# Side-chain replacements in a minibinder against a winged helix protein

The target was a winged helix DNA-binding protein from Longibaculum muris.

Target sequence: MTENKTLSNLSSVFDSATRIQIMASLTVSPLTYAQLKKICQVTDGKLFRHIDKLIEEGFIEFEKERNDDIKYKRHTIYQLTETGRDTFQQFMKLLMESMI

Starting binder: MKELVKEIFEALFEGMEALKNGNPEEARKKLIRFLELMMKLVKESGNPSVEEVDKKLEKAMKEAKKPGDGEFIKLFPKAFVILVEILELIKKNQ

Predicted structure:
Amino acid sequence: MTENKTLSNLSSVFDSATRIQIMASLTVSPLTYAQLKKICQVTDGKLFRHIDKLIEEGFIEFEKERNDDIKYKRHTIYQLTETGRDTFQQFMKLLMESMI
Amino acid sequence: MKELVKEIFEALFEGMEALKNGNPEEARKKLIRFLELMMKLVKESGNPSVEEVDKKLEKAMKEAKKPGDGEFIKLFPKAFVILVEILELIKKNQ
Repeated sequence: MTENKTLSNLSSVFDSATRIQIMASLTVSPLTYAQLKKICQVTDGKLFRHIDKLIEEGFIEFEKERNDDIKYKRHTIYQLTETGRDTFQQFMKLLMESMI
Repeated sequence: MKELVKEIFEALFEGMEALKNGNPEEARKKLIRFLELMMKLVKESGNPSVEEVDKKLEKAMKEAKKPGDGEFIKLFPKAFVILVEILELIKKNQ
């Protein structure tokens, strides 16, 4: 449970438009790597870095498909963790409050 | 401006709620309103730095109005990122 209530203190994750786009997309539904790449329109190298940062912060997670060994990376499904969903909701709330 | 920002976030939250409730036509209506309000915010800001944002908003509006189900849902995350960009530009100029 977060008690820290400022936009600047919430997470460095939100310093990147790409990471914001990833998290916003995942609030709608889980998505594959390929879908995220199409949405974000960045190189694989940049996308891997953003995904790694989000996993490190505990905001997203992935599930392995039991029958998809060869194409695992491209078909890997990502979703928000409960922490990631809660933190993104707090980001939206704080962003709105900063403008009113 | 403060009232417009409130309306923008209300449209966003209502659209996301409509998606959760399985009401895609309501979600489309809220997406269109969300985009319209953002266009109004850009216009009221008077900031020349937002010209590229206008292009993104016009493209998103055209896509949101296309007939068909489900494809407009992908536009909510894109539209939210555009909103963040607009708000950051407004803050930077004040």

All structures and binding outcomes described here came from computation, and none was measured.

## K2L/I90L

The first candidate carried K2L/I90L and ranked far worse than the starting design. In the starting binder, K2 in helix 1 lay against the target's I100, and I90 in helix 4 against the target's M99. The candidate could not be placed reliably on the target, so its new contacts were unknown. Leucine removed the charge at one position and shifted the side-chain branching at the other, but neither change could be blamed separately. The starting design remained the incumbent.

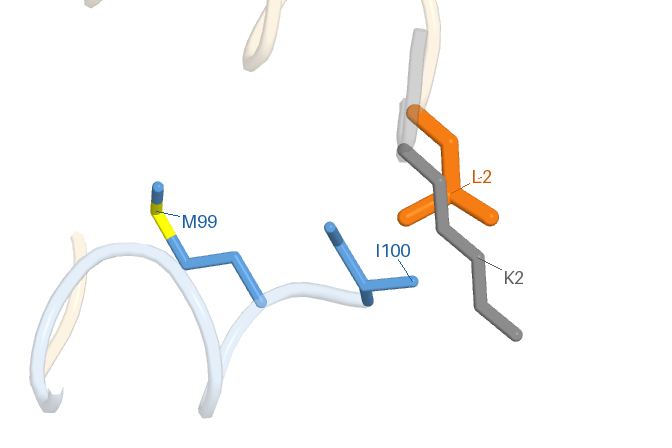
K2L is shown near the target's M99 and I100, with the old side chain gray, the new one orange and target residues blue. Dashes in these pictures mark polar contacts in a single prediction; a bond that most other predictions lack is treated as absent in the text.

## F13Y

Predicted affinity increased with F13Y, a single replacement in helix 1. Phenylalanine had rested against the target's M92, and tyrosine did the same. Aromatic rings pair well with the flexible, polarizable side chain of methionine, and this replacement preserved the ring while adding a hydroxyl. No new hydrogen bond to the target appeared, so the contacts did not explain the gain. The candidate became the incumbent.

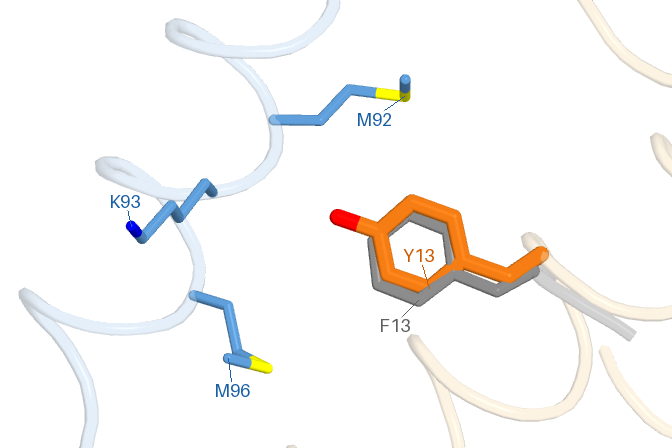
F13Y is shown with the target's M92, K93 and M96.

## K2V/F80S

The pair K2V/F80S was computed to be highly unfavorable. The binder's K2 had touched the target's I100, while F80 in helix 4 sat among the target's I20, F88, F91, M92 and L95. No dependable model of the new complex emerged. A small, polar serine would leave much of that hydrophobic pocket empty, a plausible cause of the decline, although K2V may also have contributed. Neither replacement was kept.

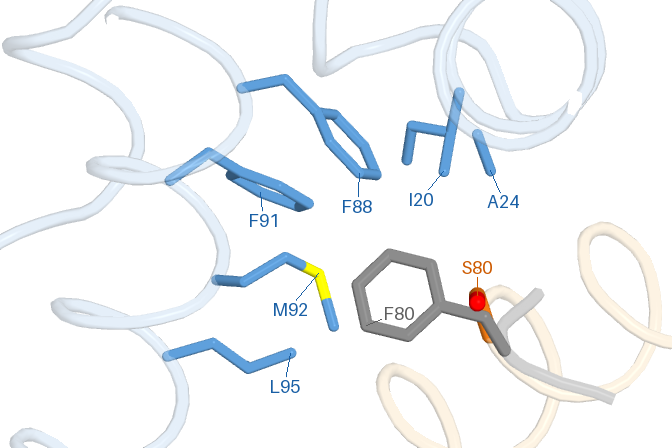
F80S is shown among the target's I20, A24, F88, F91, M92 and L95.

## K2D/F9Y

With K2D/F9Y, predicted affinity decreased sharply. The incumbent's F9, in helix 1, lay across the target's M92, L95 and M96, and the candidate's binding geometry was too uncertain to compare. Burying a tyrosine hydroxyl among nonpolar residues can be costly, even if the same exchange suits a position one helical turn away. Aspartate also reversed the binder's charge beside the target's I100, leaving two possible causes. The incumbent stood.

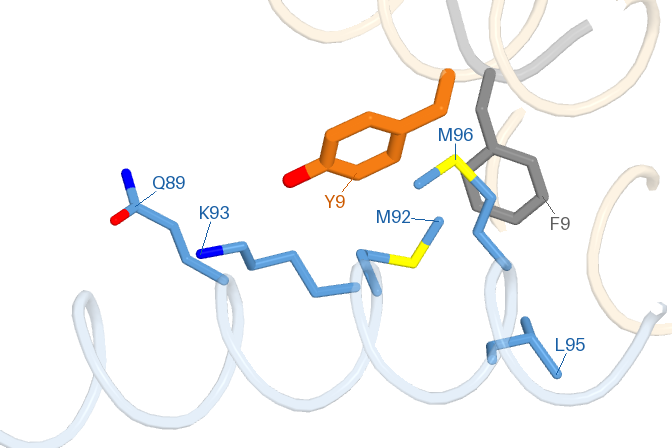
F9Y is shown with the target's Q89, M92, K93, L95 and M96.

## M16F/K20M

M16F/K20M, both in helix 1, ranked far below the incumbent. The binder's M16 had contacted the target's T27 and M92, and its K20 lay near the target's similarly charged R85. Removing that lysine might have relieved repulsion, but the candidate yielded no trustworthy pose. A rigid phenyl ring may have fitted poorly where methionine could bend, though the pair did not isolate that effect. Both replacements were discarded.

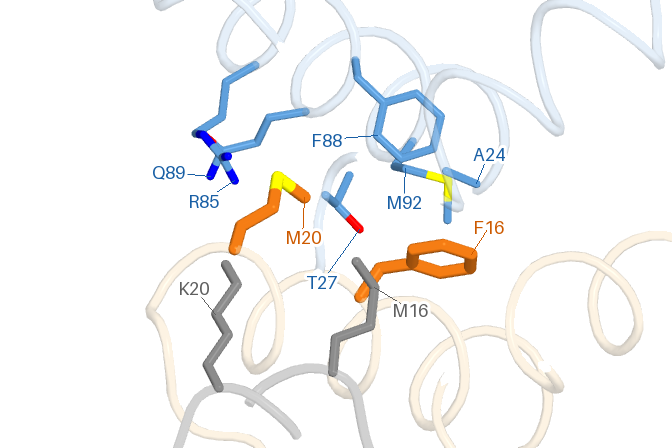
M16F/K20M is shown with the target's A24, T27, R85, F88, Q89 and M92.

## F9W/L12E

Introducing F9W/L12E was expected to hurt binding severely. Before the change, the binder's F9 met the target's M92, L95 and M96, while its L12 only grazed M92. Afterwards the binder's placement was unresolved. Tryptophan may have been too bulky for the space, or glutamate may have brought a charge into nonpolar surroundings and disturbed the binder's own packing. The incumbent was retained.

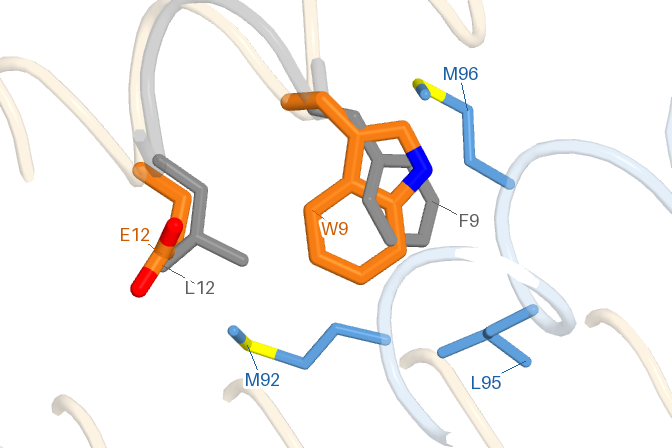
F9W/L12E is shown beside the target's M92, L95 and M96.

## K2V/V5Y

The candidate with K2V/V5Y ranked much worse. At binder position 2, valine still touched the target's I100, as lysine had. V5 had contacted both M99 and I100 of the target, whereas tyrosine reached only M99.

Elsewhere, the binder's I73 gained the target's V28, but its F9, V84 and I90 lost contact with the target's M92, F91 and M99, respectively. Such scattered changes suggested that the binder had shifted, perhaps to accommodate the larger ring. The pair was not carried forward.

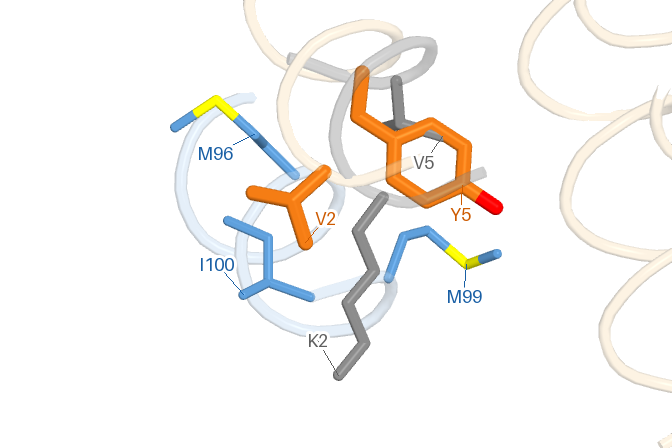
K2V/V5Y is shown with the target's M96, M99 and I100.

## F80W/V81H

Predicted affinity fell steeply for F80W/V81H, at adjacent positions in helix 4. The binder's F80 had occupied the hydrophobic pocket, and its V81 had touched the target's I20 and Q21. The new complex could not be modelled with confidence. Both side chains grew, and histidine added polarity, so crowding was a reasonable but unconfirmed explanation. The incumbent stayed in place.

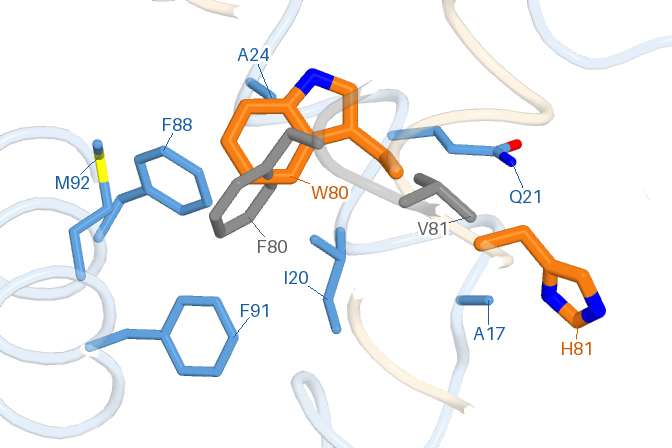
F80W/V81H is shown with the target's A17, I20, Q21, A24, F88, F91 and M92.

## K2M/F9I

K2M/F9I was computed to be strongly unfavorable. No reliable pose showed whether the binder's position 2 still reached the target's I100, or whether position 9 still met M92, L95 and M96. Isoleucine is hydrophobic, but it is shorter than phenylalanine and lacks its flat face. Shape may therefore have mattered at position 9, with the caveat that K2 changed too. The candidate was set aside.

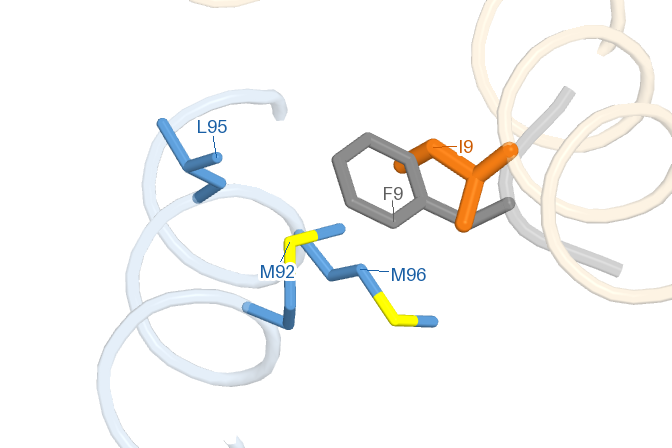
F9I is shown with the target's M92, L95 and M96.

## A60V/L87F

The combination A60V/L87F ranked better than the incumbent. Binder position 60, in helix 3, made no consistent target contact as either alanine or valine. At position 87 in helix 4, phenylalanine retained leucine's contacts with the target's L95 and M99, and the binder's I73 gained contact with the target's V28.

The broader ring may have covered the nonpolar surface more fully, while valine could have acted through the binder's fold. Their contributions were not separated, and both joined F13Y in the new incumbent.

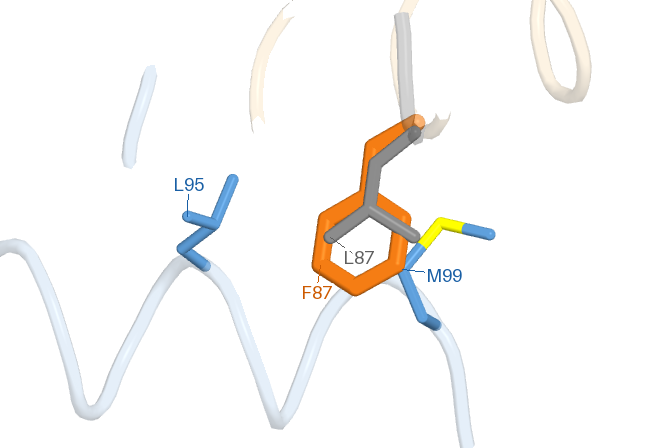
L87F is shown against the target's L95 and M99.

## I73T/F87L

Predicted affinity decreased with I73T/F87L, which restored the original leucine at position 87. In helix 4, threonine still touched the target's V28, and leucine still touched its L95 and M99. The binder's M16 regained the target's M92 and its K20 moved away from the target's R85, but its F80 lost the target's L95.

Both replacements reduced hydrophobic surface, which may have loosened the fit. The result was consistent with a benefit from F87 without proving one, and the incumbent was unchanged.

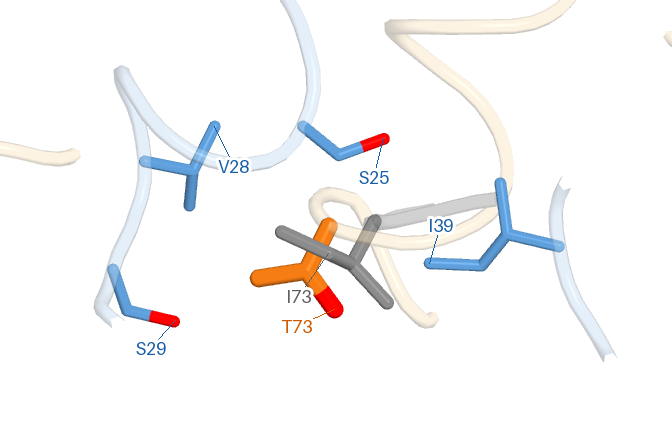
I73T is shown with the target's S25, V28, S29 and I39.

## P77S/F87H

P77S/F87H was expected to help binding. In helix 4, proline had rested on the target's A24 and S25; serine instead hydrogen-bonded to the target's Q21 and S25 and packed against Q21. Histidine preserved phenylalanine's contacts with the target's L95 and M99 and added packing and a hydrogen bond with S98.

The binder's E71 also formed a salt bridge with the target's K38, while its F9 reached the target's M99 and its I73 the target's S25. In exchange, the binder's I90 and K91 left M99, and K91 lost its hydrogen bond to S98. Matching polar side chains to polar neighbors of the hydrophobic patch plausibly contributed, and serine may also have suited the helix better than proline. The candidate became the incumbent.

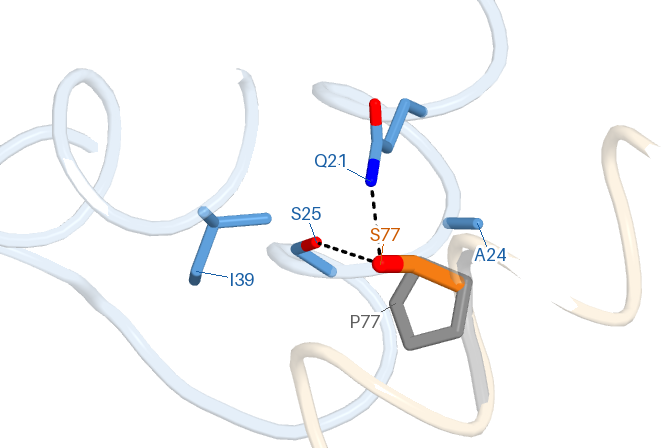
P77S is shown with the target's Q21, A24, S25 and I39.

## F9V/V81Q

A large decrease in predicted affinity accompanied F9V/V81Q. The binder's F9 had spanned the target's L95, M96 and M99, but valine reached only M96. At binder position 81, glutamine exchanged valine's contacts with the target's I20 and Q21 for packing on A17 and a hydrogen bond to its backbone.

The binder's V5 and L83 picked up the target's M96 and L95, respectively. These additions and the new hydrogen bond apparently could not offset the lost packing. Neither replacement was adopted.

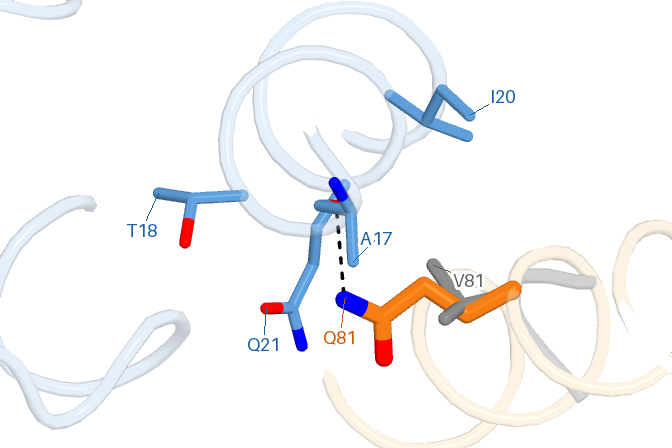
V81Q is shown with the target's A17, T18, I20 and Q21.

## K20I/K74M

K20I/K74M ranked about level with the incumbent. Isoleucine at binder position 20 kept contact with the target's V28, lost T27 and removed the like charge near R85. Methionine at position 74 in helix 4 lay against the target's I39, as lysine had. Lysine's hydrocarbon stem can itself pack on nonpolar groups, which may explain why hydrophobic substitutes offered no evident advantage. The incumbent kept both lysines.

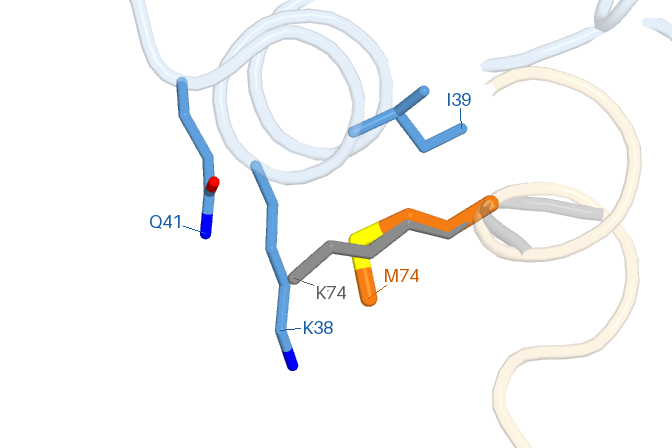
K74M is shown with the target's K38, I39 and Q41.

## K2R/I73V

Predicted affinity was essentially unchanged by K2R/I73V. Arginine preserved the binder's long, positively charged side chain against the target's I100. Valine at binder position 73 retained the target's S25 and V28 but no longer reached L31, suggesting that this contact mattered little. These conservative replacements were not carried forward.

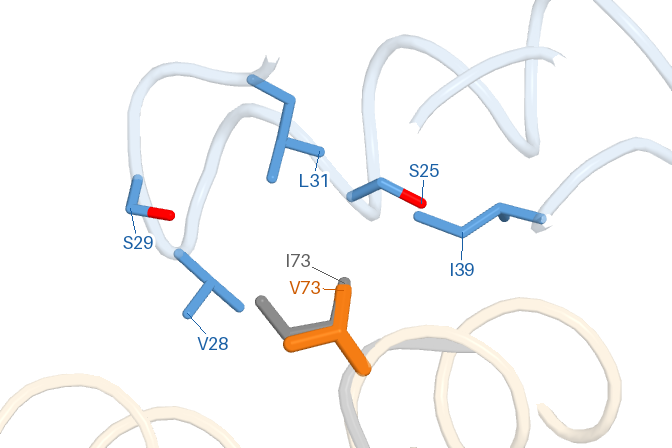
I73V is shown with the target's S25, V28, S29, L31 and I39.

## K20I/H87F

The candidate carrying K20I/H87F was computed to be roughly neutral. Isoleucine again kept the target's V28 while losing T27 and the repulsion from R85. Phenylalanine retained the target's L95 and M99 but gave up S98, to which the binder's K91 hydrogen-bonded once more. The binder's I90 returned to the target's M99 as its F9 and L83 withdrew.

Either ring thus seemed acceptable at position 87, perhaps because S98 had an alternative partner. This pointed indirectly to P77S as the source of the earlier gain, although it was never tested alone. The incumbent remained.

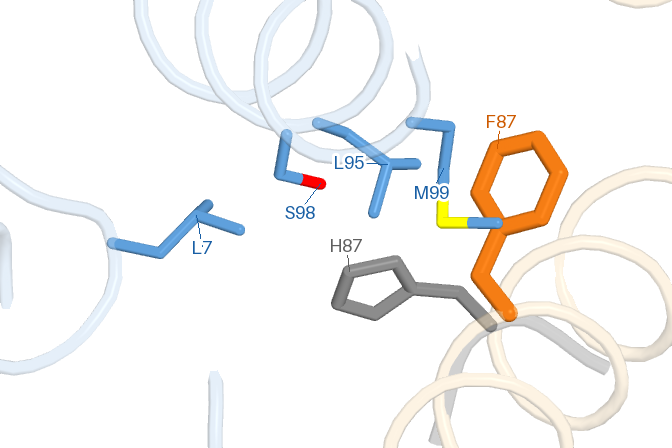
H87F is shown with the target's L7, L95, S98 and M99.

## The final design

The best design carried F13Y/A60V/P77S/L87H. It ranked far better than the starting binder, and its interface was predicted with confidence.

Final binder: MKELVKEIFEALYEGMEALKNGNPEEARKKLIRFLELMMKLVKESGNPSVEEVDKKLEKVMKEAKKPGDGEFIKLFSKAFVILVEIHELIKKNQ

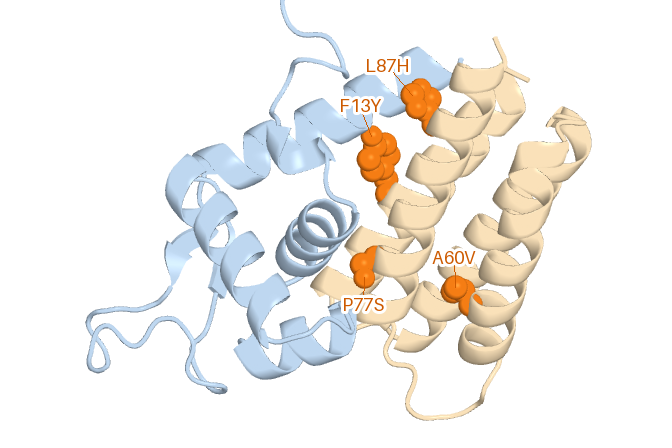
The final complex is shown with the target pale blue, the binder pale orange and side chains that differ from the start as orange spheres.

## What the predictions favored

The predictions favored a closely fitted hydrophobic center on binder helices 1 and 4. Phenylalanine at position 80 filled the pocket formed by the target's I20, F88, F91, M92 and L95, and phenylalanine at position 9 covered the target's L95, M96 and M99. Compact valines at binder positions 5, 81 and 84 flanked them. Tyrosine at position 13, against the target's M92, was the only improvement demonstrated in isolation.

Around that center, the preferred binder had serine at position 77 to hydrogen-bond with the target's Q21 and S25, histidine or phenylalanine at 87, isoleucine or valine at 73, and lysine or arginine at 2. Its E71 and K78 supplied polar contacts with the target's K38 and Q41, while positions 20 and 74 tolerated the hydrophobic pair K20I/K74M.

The changes to avoid were those that resized or added polarity to binder positions 5, 9, 80 and 81, or removed the positive charge at 2. The pairs K2L/I90L, F9W/L12E and M16F/K20M also cast doubt on altering positions 90, 12 and 16. Because every unfavorable candidate carried two replacements, these cautions were firmest for the pairs and remained inferences for individual residues.